The target is an MPN domain-containing protein from Eubacterium, perhaps shown as one domain of a longer chain: MYREVLCVINFNSKLQPINFNLASIGAINYAIASPREVLKSAILLNAANMMILHNHPSNILEPSKEDIKTTAKMIDICNLMDIPLLDHIIVGPEKGRYFSMRDKKLVDFRKSSAYSTA
The binder is a nanobody of 121 residues, numbered here sequentially along its chain, and this was the starting design: QVQLVESGGGLVQAGGSLRLSCAASGFTFSTAIMHWYRQAPGKEREWVAAISPSSGYTHYADSVKGRFTISRDNAKNTVYLQMNSLKPEDTAVYYCNVTRLDLESFQPDYWGQGTQVTVSS

Structure prediction before any mutation:
Amino acid sequence: MYREVLCVINFNSKLQPINFNLASIGAINYAIASPREVLKSAILLNAANMMILHNHPSNILEPSKEDIKTTAKMIDICNLMDIPLLDHIIVGPEKGRYFSMRDKKLVDFRKSSAYSTA
Amino acid sequence: QVQLVESGGGLVQAGGSLRLSCAASGFTFSTAIMHWYRQAPGKEREWVAAISPSSGYTHYADSVKGRFTISRDNAKNTVYLQMNSLKPEDTAVYYCNVTRLDLESFQPDYWGQGTQVTVSS
Repeated sequence: MYREVLCVINFNSKLQPINFNLASIGAINYAIASPREVLKSAILLNAANMMILHNHPSNILEPSKEDIKTTAKMIDICNLMDIPLLDHIIVGPEKGRYFSMRDKKLVDFRKSSAYSTA
Repeated sequence: QVQLVESGGGLVQAGGSLRLSCAASGFTFSTAIMHWYRQAPGKEREWVAAISPSSGYTHYADSVKGRFTISRDNAKNTVYLQMNSLKPEDTAVYYCNVTRLDLESFQPDYWGQGTQVTVSS
């Protein structure tokens, strides 16, 4: 696959995928700019959580500054809607290589506690 | 070809502990969501626990919360289920299962032979 592709994966509470939504073909940063469209699918499917999976055809897996900024914004919006974004995973053409924004602690995916316990 | 091989089951007294292992091959383990299921005789297969690729997110069935812990070792392509405070109701064949996060392939469910856990009262 030679273009950047972003997929939003909706999960039930058991981390079983409900669907894979193709959210963008081409310029990936442009596609995440619309949280409304991402959340519309999750709400209609009664998703419990989401993940973002996207590829870098270059096999340079580190996220851009815009990827990080957009992911942080999406985390906040998803937590407000009580459909947490669990991770943003970047893959390349080489199998077995991946970059997890949660694992690398680039953004705080744990903000959902503000709305679950209060 | 996907292979999932469960081990570590056995007979244990109520209140005891067991650690199950699942050795995985034939797919990219490091980006996969791993699950444990169990099936008692005459019952439907029941989901038990799940773990994200990074191990940063885990989730458990209500019946096992606080007693069971799922973990993974990506270097060994292995997922574990630590089972503490076992009850006779936990008696079942335990299976691991995989959800692959692969943009380019669809894969059907695969189930191994499982490992028997028997908890005597």

The nanobody faced a mostly oily patch on the target. Strands supplied Ile9, Phe11, Phe20, Met51, Leu53 and Ile89, and a loop from Ser13 to Pro17 ran along one side. Gly96, Tyr98 and Ser100 lay on other loops, with the charged pair Arg102 and Asp103 on a nearby helix. In the starting design, CDR1 reached Gly96 and Tyr98, CDR2 lay over Leu15 and Leu86, and CDR3 covered Pro17 and Leu53. All structures, gains, losses and ties described below were computed, not measured.

The first mutant was Ala50Leu + Leu101Phe, and in terms of binding the target it was predicted to be far inferior to the running best, which stayed as it was. Ala50, in CDR2, had packed against the target's Leu15, while Leu101, in CDR3, had only grazed the strand residues. The model could not place the mutant reliably, so its new contacts cannot be read. Both replacements added bulk, which may have crowded a close fit, but the pair does not show which one mattered.

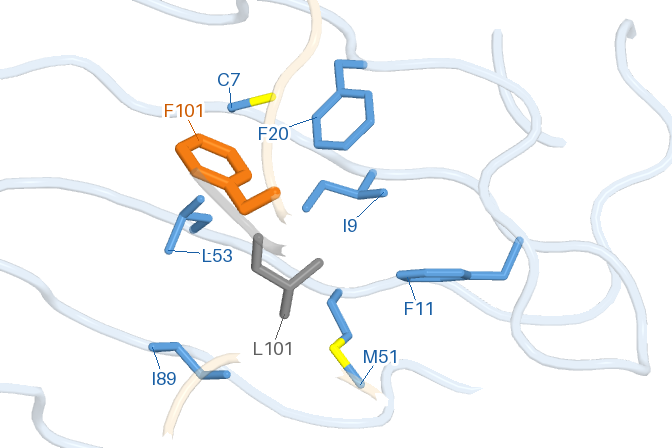
The binder's Leu101Phe, with the old side chain in gray, the new one in orange and target residues including Phe11, Met51 and Leu53 in blue, the variant being laid onto the earlier design's pose. In every panel, a dashed line is a polar contact in that particular model; the text follows the consensus of the predictions, so the two can differ.

The next mutant was Tyr57Val + Gln107Phe, classified as affinity-enhancing by prediction, and it became the running best. In CDR2, Tyr57 had packed on the target's Leu15 and Leu86; Val57 kept only Leu86. In CDR3, Gln107 had made no steady contact, whereas Phe107 lightly touched the target's Phe20. Nearby, the binder's His59 gained Leu15 and a hydrogen bond to Asn49, and Ser54 gained Arg102. An aromatic ring probably suits the oily surroundings of Phe20 better than a polar amide, though the two replacements were not separated.

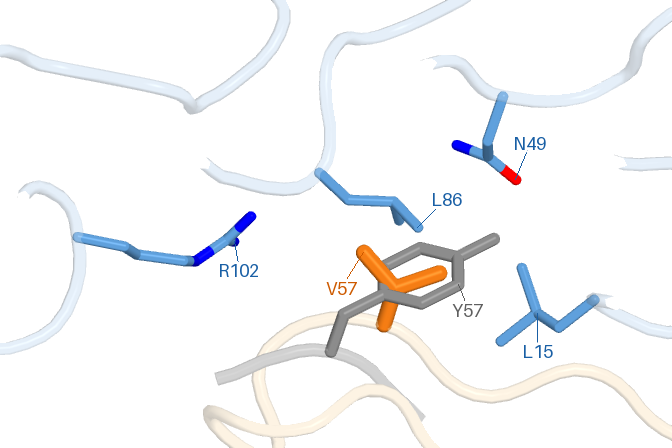
The binder's Tyr57Val beside the target's Leu15, Asn49, Leu86 and Arg102.

Variant Ser55Gly + Phe107Leu was predicted to be affinity-lowering, so it was not kept. Ser55, in CDR2, touched nothing steadily before or after. Leu107 lost the light contact that Phe107 had made with the target's Phe20. A smaller side chain without a ring may have filled that spot less well, although a part played by Gly55 cannot be excluded.

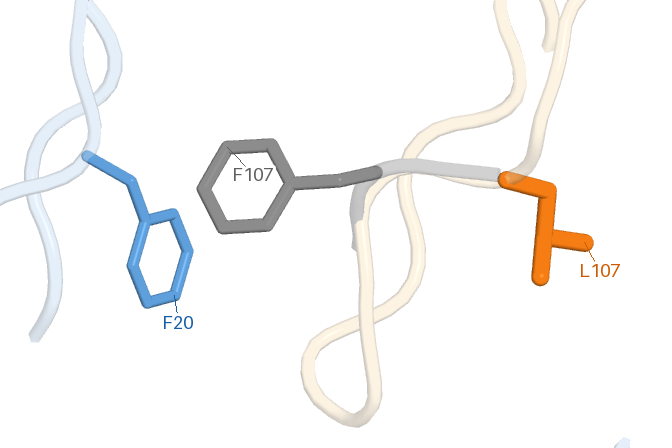
The binder's Phe107Leu beside the target's Phe20.

His35Ile + Ser52Asp rendered the modelled binder much less sticky toward the target, and the running best stood. His35, in CDR1, had packed on the target's Leu15, and its side chain had bonded to the backbone of Lys14. Ser52, in CDR2, had brushed Leu15 and Leu86. No dependable pose emerged for the mutant. One plausible reason is that Asp52 put a negative charge beside two oily leucines, but His35Ile changed at the same time.

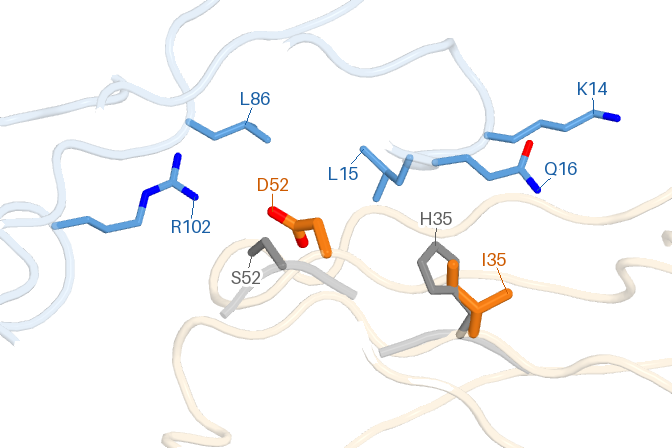
The binder's His35Ile and Ser52Asp near the target's Lys14, Leu15, Gln16, Leu86 and Arg102.

Against the target, the Leu103Asn + Phe106Ile variant was predicted to perform far worse than the running best, and it was dropped. Both positions are in CDR3, where Leu103 had packed on the target's Leu53 and Phe106 on its Phe20. Again the mutant's placement was too uncertain to interpret. Polar Asn103 probably suited the oily strands poorly, and Ile106 gave up an aromatic ring; their shares cannot be divided.

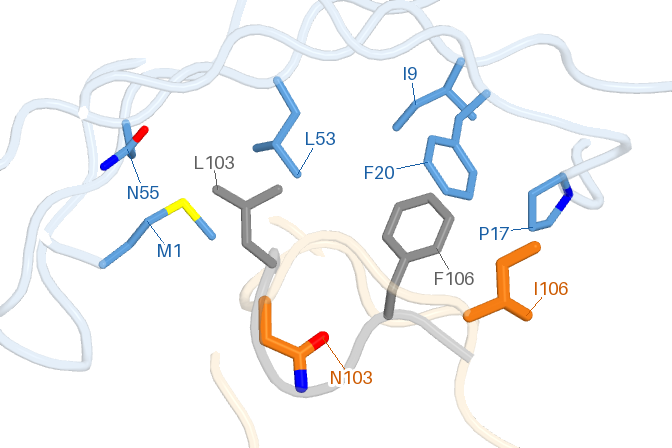
The binder's Leu103Asn and Phe106Ile near the target's Phe20, Leu53 and Asn55, with the variant laid onto the earlier design's pose.

Thr31Ile + His59Val presumably made the binder superior to the running best, by prediction, and both replacements were carried forward. In CDR1, Ile31 packed on the target's Ile89 and Tyr98, as Thr31 had. In CDR2, Val59 gave up Ser13 and the hydrogen bond to Asn49 but kept Leu15 and added Lys14. The binder's Ser30 lost a hydrogen bond to Tyr98, and Ser54 lost its packing on Arg102. The larger oily side chain at position 31 may have suited Ile89 better, but the gain belongs to the pair.

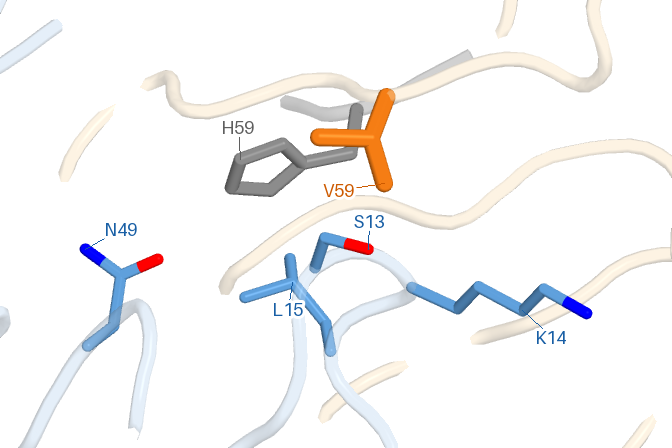
The binder's His59Val beside the target's Ser13, Lys14, Leu15 and Asn49.

The mutant Ala50Pro + Pro53Leu was classified as affinity-reducing in the predictions and went no further. Pro50 packed on the target's Lys14 instead of Leu15, while Leu53 of the binder held Met51 just as Pro53 had. Elsewhere in the binder, His35 lost Leu15 and Val57 lost Leu86, though Leu103 gained Met1 and Val5. Rigid proline at position 50 may have disturbed CDR2, but the paired change leaves this open.

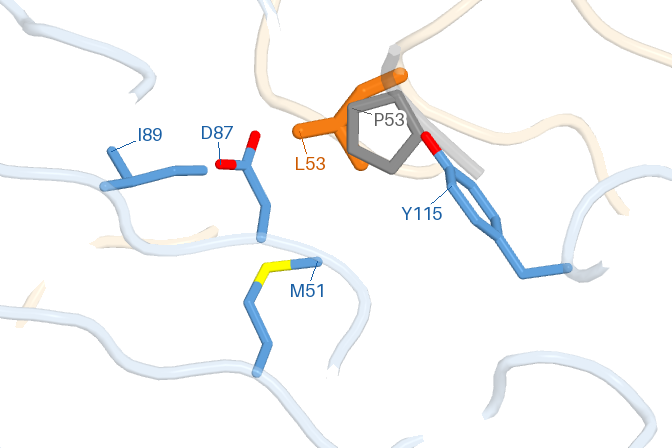
The binder's Pro53Leu near the target's Met51, Asp87, Ile89 and Tyr115.

Variant Pro53Met + Thr99Trp was predicted to be affinity-preserving, about level with the running best, which was retained. Met53, in CDR2, still packed on the target's Met51, and Trp99, in CDR3, still packed on Pro17. The binder's Phe107 picked up Ile9 as Phe106 let it go. The tie fits with oily side chains replacing their predecessors at both contacts.

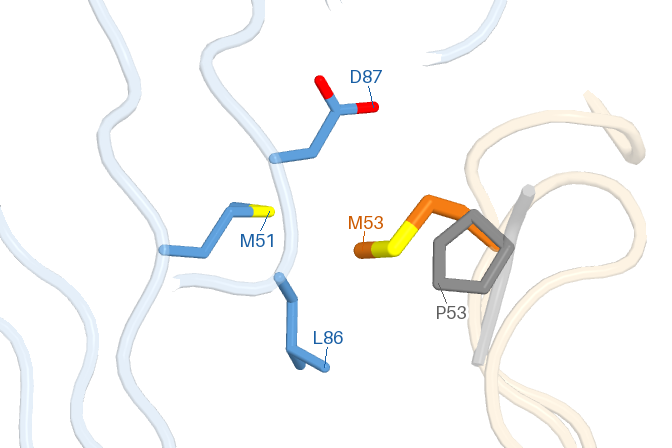
The binder's Pro53Met near the target's Met51, Leu86 and Asp87.

Glu104Asp, a single replacement, left the modelled binder about as sticky toward the target as before, and the running best did not change. This CDR3 residue had no steady contact with the target in either form. The replacement also kept the negative charge, so little reason for a shift is apparent.

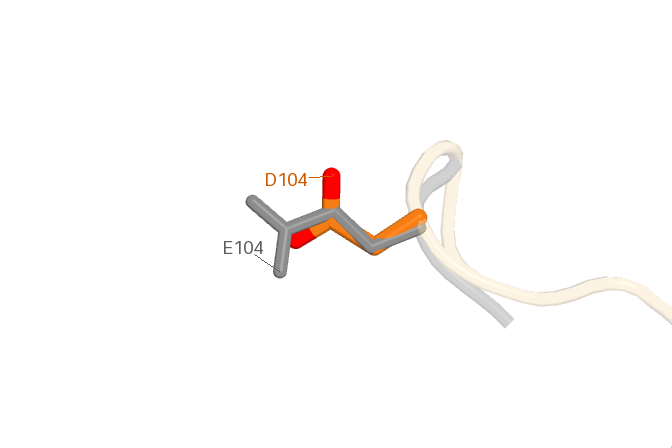
The binder's Glu104Asp, with no target residue close enough to be drawn.

Against the target, the Ile31Val + Val59Gly variant was predicted to perform worse than the running best, so neither replacement was kept. Val31 still packed on the target's Ile89 and Tyr98. Gly59 lost both Lys14 and Leu15, and the binder's His35 lost its bond to the backbone of Leu15. With no side chain, glycine could not cover that loop, which probably contributed, though Val31 was also shorter than Ile31.

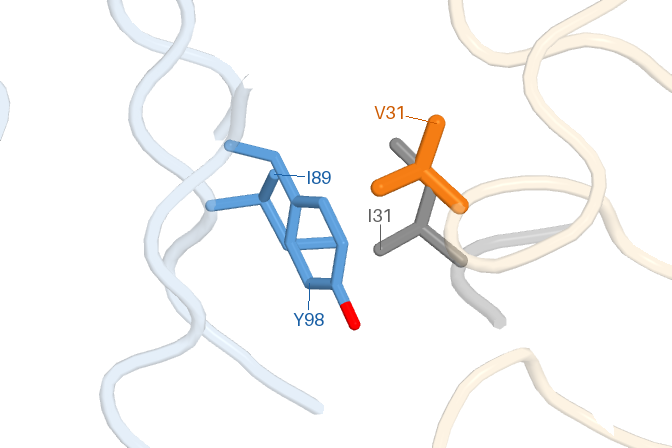
The binder's Ile31Val beside the target's Ile89 and Tyr98.

His35Ser + Leu101Tyr presumably left the binder on par with the running best, as far as the model could tell, and was set aside. Ser35 lost the packing on the target's Leu15 and Gln16 and the bond to the backbone of Leu15. Tyr101 kept Met51 and added Ile9 and Leu53. These CDR3 gains may have offset the CDR1 losses, but a tied pair cannot prove it.

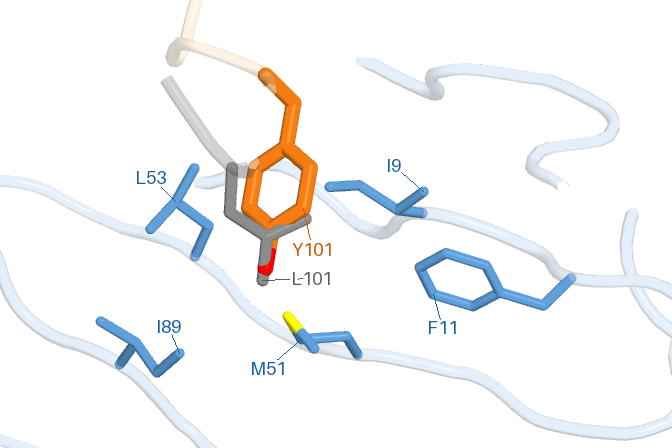
The binder's Leu101Tyr among the target's Ile9, Phe11, Met51, Leu53 and Ile89.

The single mutant Ser54Tyr was classified as affinity-neutral by prediction, and the running best stayed. Ser54, in CDR2, had a hydrogen bond to the target's Asp103. Tyr54 packed on Asp103 instead, and also on Tyr98 and Ser100, with a hydrogen bond to Tyr98. The added contacts brought no predicted gain, and the contact pattern does not say why.

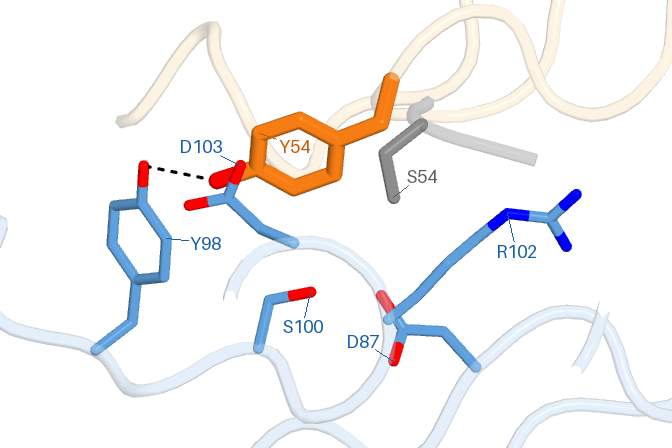
The binder's Ser54Tyr near the target's Tyr98, Ser100, Arg102 and Asp103.

Variant Ile31Val + Thr99Glu was predicted to be affinity-lowering and was rejected. Val31 again held the target's Ile89 and Tyr98, and Glu99 still packed on Pro17. The binder's Ser54 gained Arg102 and its Leu101 gained Ile9, so the contact list alone does not explain the decline. A charge against oily Pro17 is a possible cause, as is the shorter side chain at position 31.

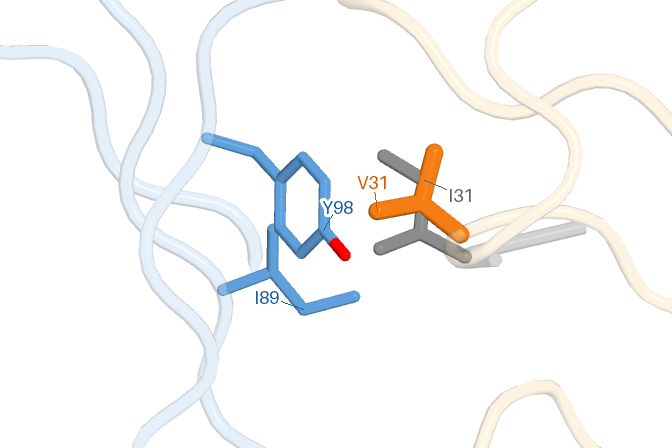
The binder's Ile31Val beside the target's Ile89 and Tyr98, here from the mutant that also carried Thr99Glu.

Ile51Phe + Ser54Asp made the modelled binder neither clearly more nor clearly less sticky toward the target, and it was not adopted. Both Ile51 and Phe51, in CDR2, only skimmed Leu15 of the target. Asp54 exchanged the hydrogen bond to Asp103 for one from its own backbone to Arg102. Its negative charge would be drawn to Arg102 but repelled by Asp103, which may help explain the tie.

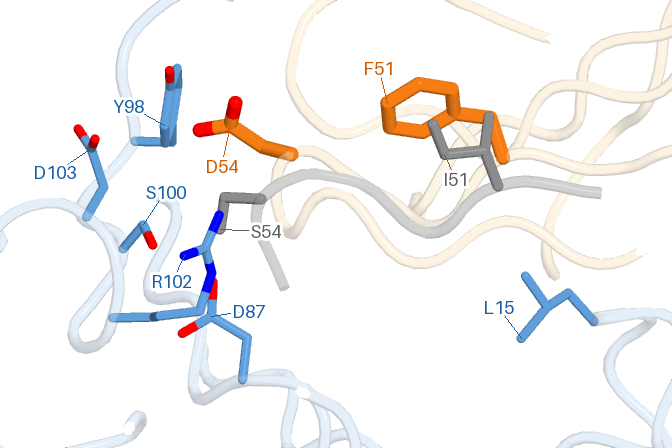
The binder's Ile51Phe and Ser54Asp near the target's Leu15, Arg102 and Asp103.

Against the target, the Ser54Asn variant was predicted to perform on par with the running best, which was kept. Asn54 packed on Arg102 and no longer bonded to Asp103. In CDR3, the binder's Leu103 gained Cys7 while Phe106 lost Ile9. Asparagine is, like serine, polar and uncharged, so a small effect is unsurprising.

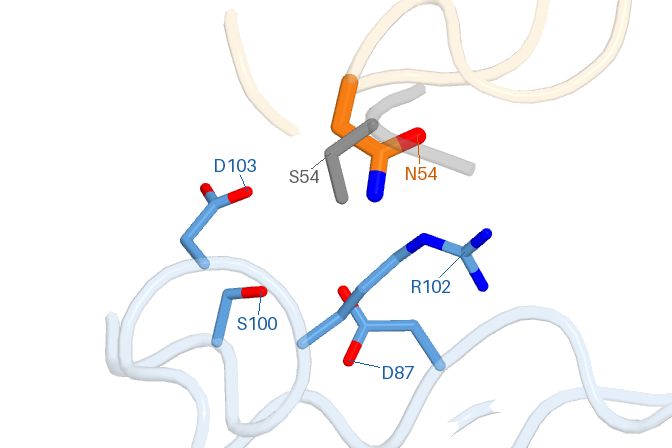
The binder's Ser54Asn near the target's Asp87, Ser100, Arg102 and Asp103.

Ser30Gly alone presumably made the binder superior to the running best, according to the predictions, and it was carried forward. Ser30, in CDR1, had packed on the target's Tyr98; Gly30 made only slight contact. The binder's Ser54 gained Arg102, but His35 lost Gln16 and its bond to the backbone of Leu15, and Leu103 lost Asn55. The contacts therefore do not account for the gain, though this time it can be assigned to one replacement.

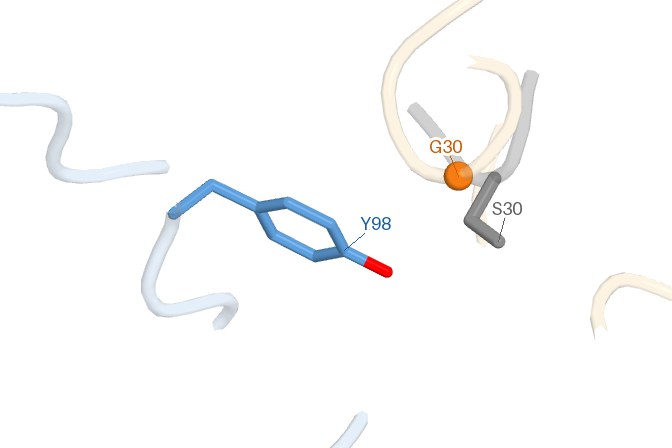
The binder's Ser30Gly beside the target's Tyr98.

The mutant Val59His + Glu104Asp was classified as affinity-neutral by prediction, leaving the running best in place. His59 kept the target's Leu15, exchanged Lys14 for Ser13, and formed a hydrogen bond to Asn49. Asp104 again touched nothing steadily. New polar contacts probably made up for the lost packing on Lys14.

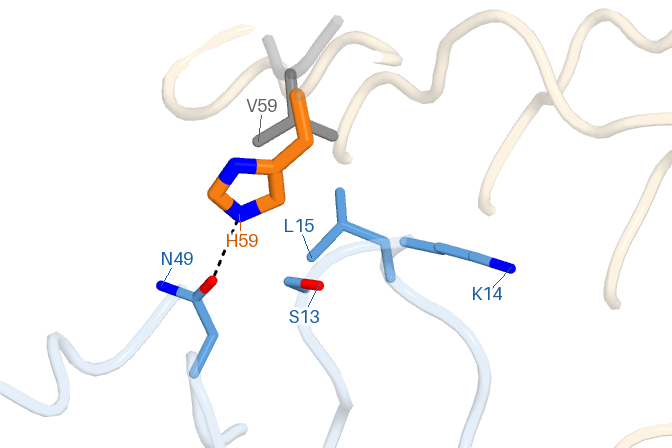
The binder's Val59His beside the target's Ser13, Lys14, Leu15 and Asn49.

Variant Gly30Leu + Leu101Tyr was predicted to be affinity-lowering, and the running best was retained. Leu30 packed firmly on the target's Tyr98, and Tyr101 added Ile9 to Met51. The binder's His35 regained Gln16 and the bond to the backbone of Leu15, while Val57 lost Leu15. Bulk at position 30 may have been unwelcome despite its extra contact, but Tyr101 came with it.

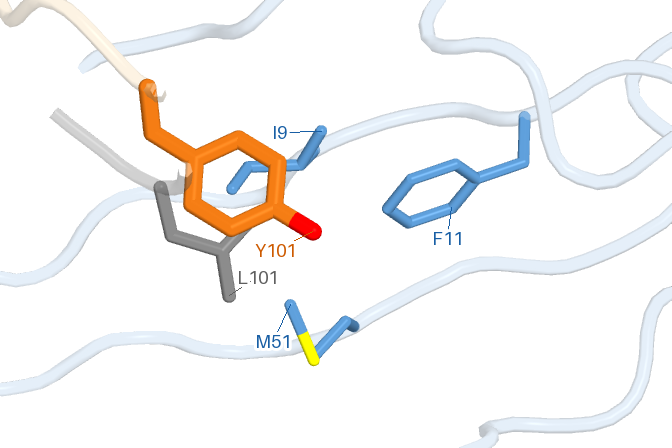
The binder's Leu101Tyr near the target's Ile9, Phe11 and Met51, with the old binder laid onto the new pose.

The overall best design carried Ser30Gly, Thr31Ile, Tyr57Val, His59Val and Gln107Phe, and was predicted to bind far better than the start, with moderate confidence in its interface: QVQLVESGGGLVQAGGSLRLSCAASGFTFGIAIMHWYRQAPGKEREWVAAISPSSGVTVYADSVKGRFTISRDNAKNTVYLQMNSLKPEDTAVYYCNVTRLDLESFFPDYWGQGTQVTVSS

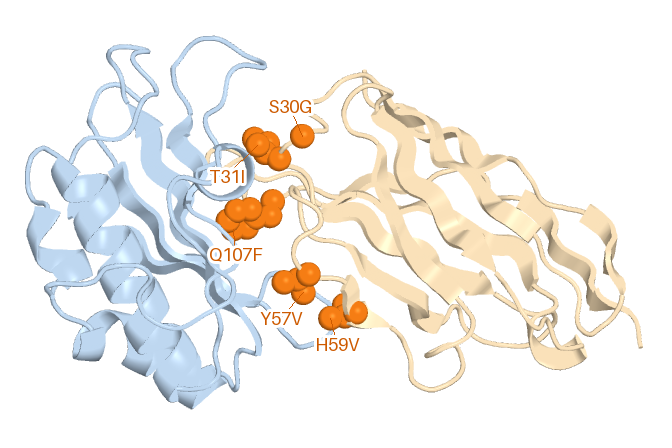
The whole final complex, with the target in pale blue, the binder in pale orange and the side chains that differ from the start as orange spheres.

What the predictions favored on this target was an oily CDR3 over the strands, framed by well-fitted CDR1 and CDR2 contacts. In CDR3, Leu103 and Phe106 covered Phe20 and neighboring residues, and replacing both together was very costly. Phe107 appeared in a winning pair, and shrinking it to leucine appeared in a losing one. Leu101 was best left alone: tyrosine there tied once and lost once, each time with a partner.

In CDR1, glycine at position 30 had the clearest support, since it won alone. Isoleucine at 31 was favored against Ile89 and Tyr98, while valine there appeared only in losing pairs. In CDR2, position 59 needed a side chain that could reach the Lys14–Leu15 loop; valine and histidine were about equal, and glycine fell in a losing pair. Small Ala50 seemed worth keeping, as leucine and proline both came in losing pairs.

Position 54, near Arg102 and Asp103, accepted varied side chains without predicted benefit, and position 104 looked free to vary between the two acids tried. The main cautions were acidic residues against oily contacts, as at 52 and 99, and polar ones facing the strands, as at 103. All of these came from paired changes, so they remain suspicions. More contacts did not reliably mean a better predicted binder.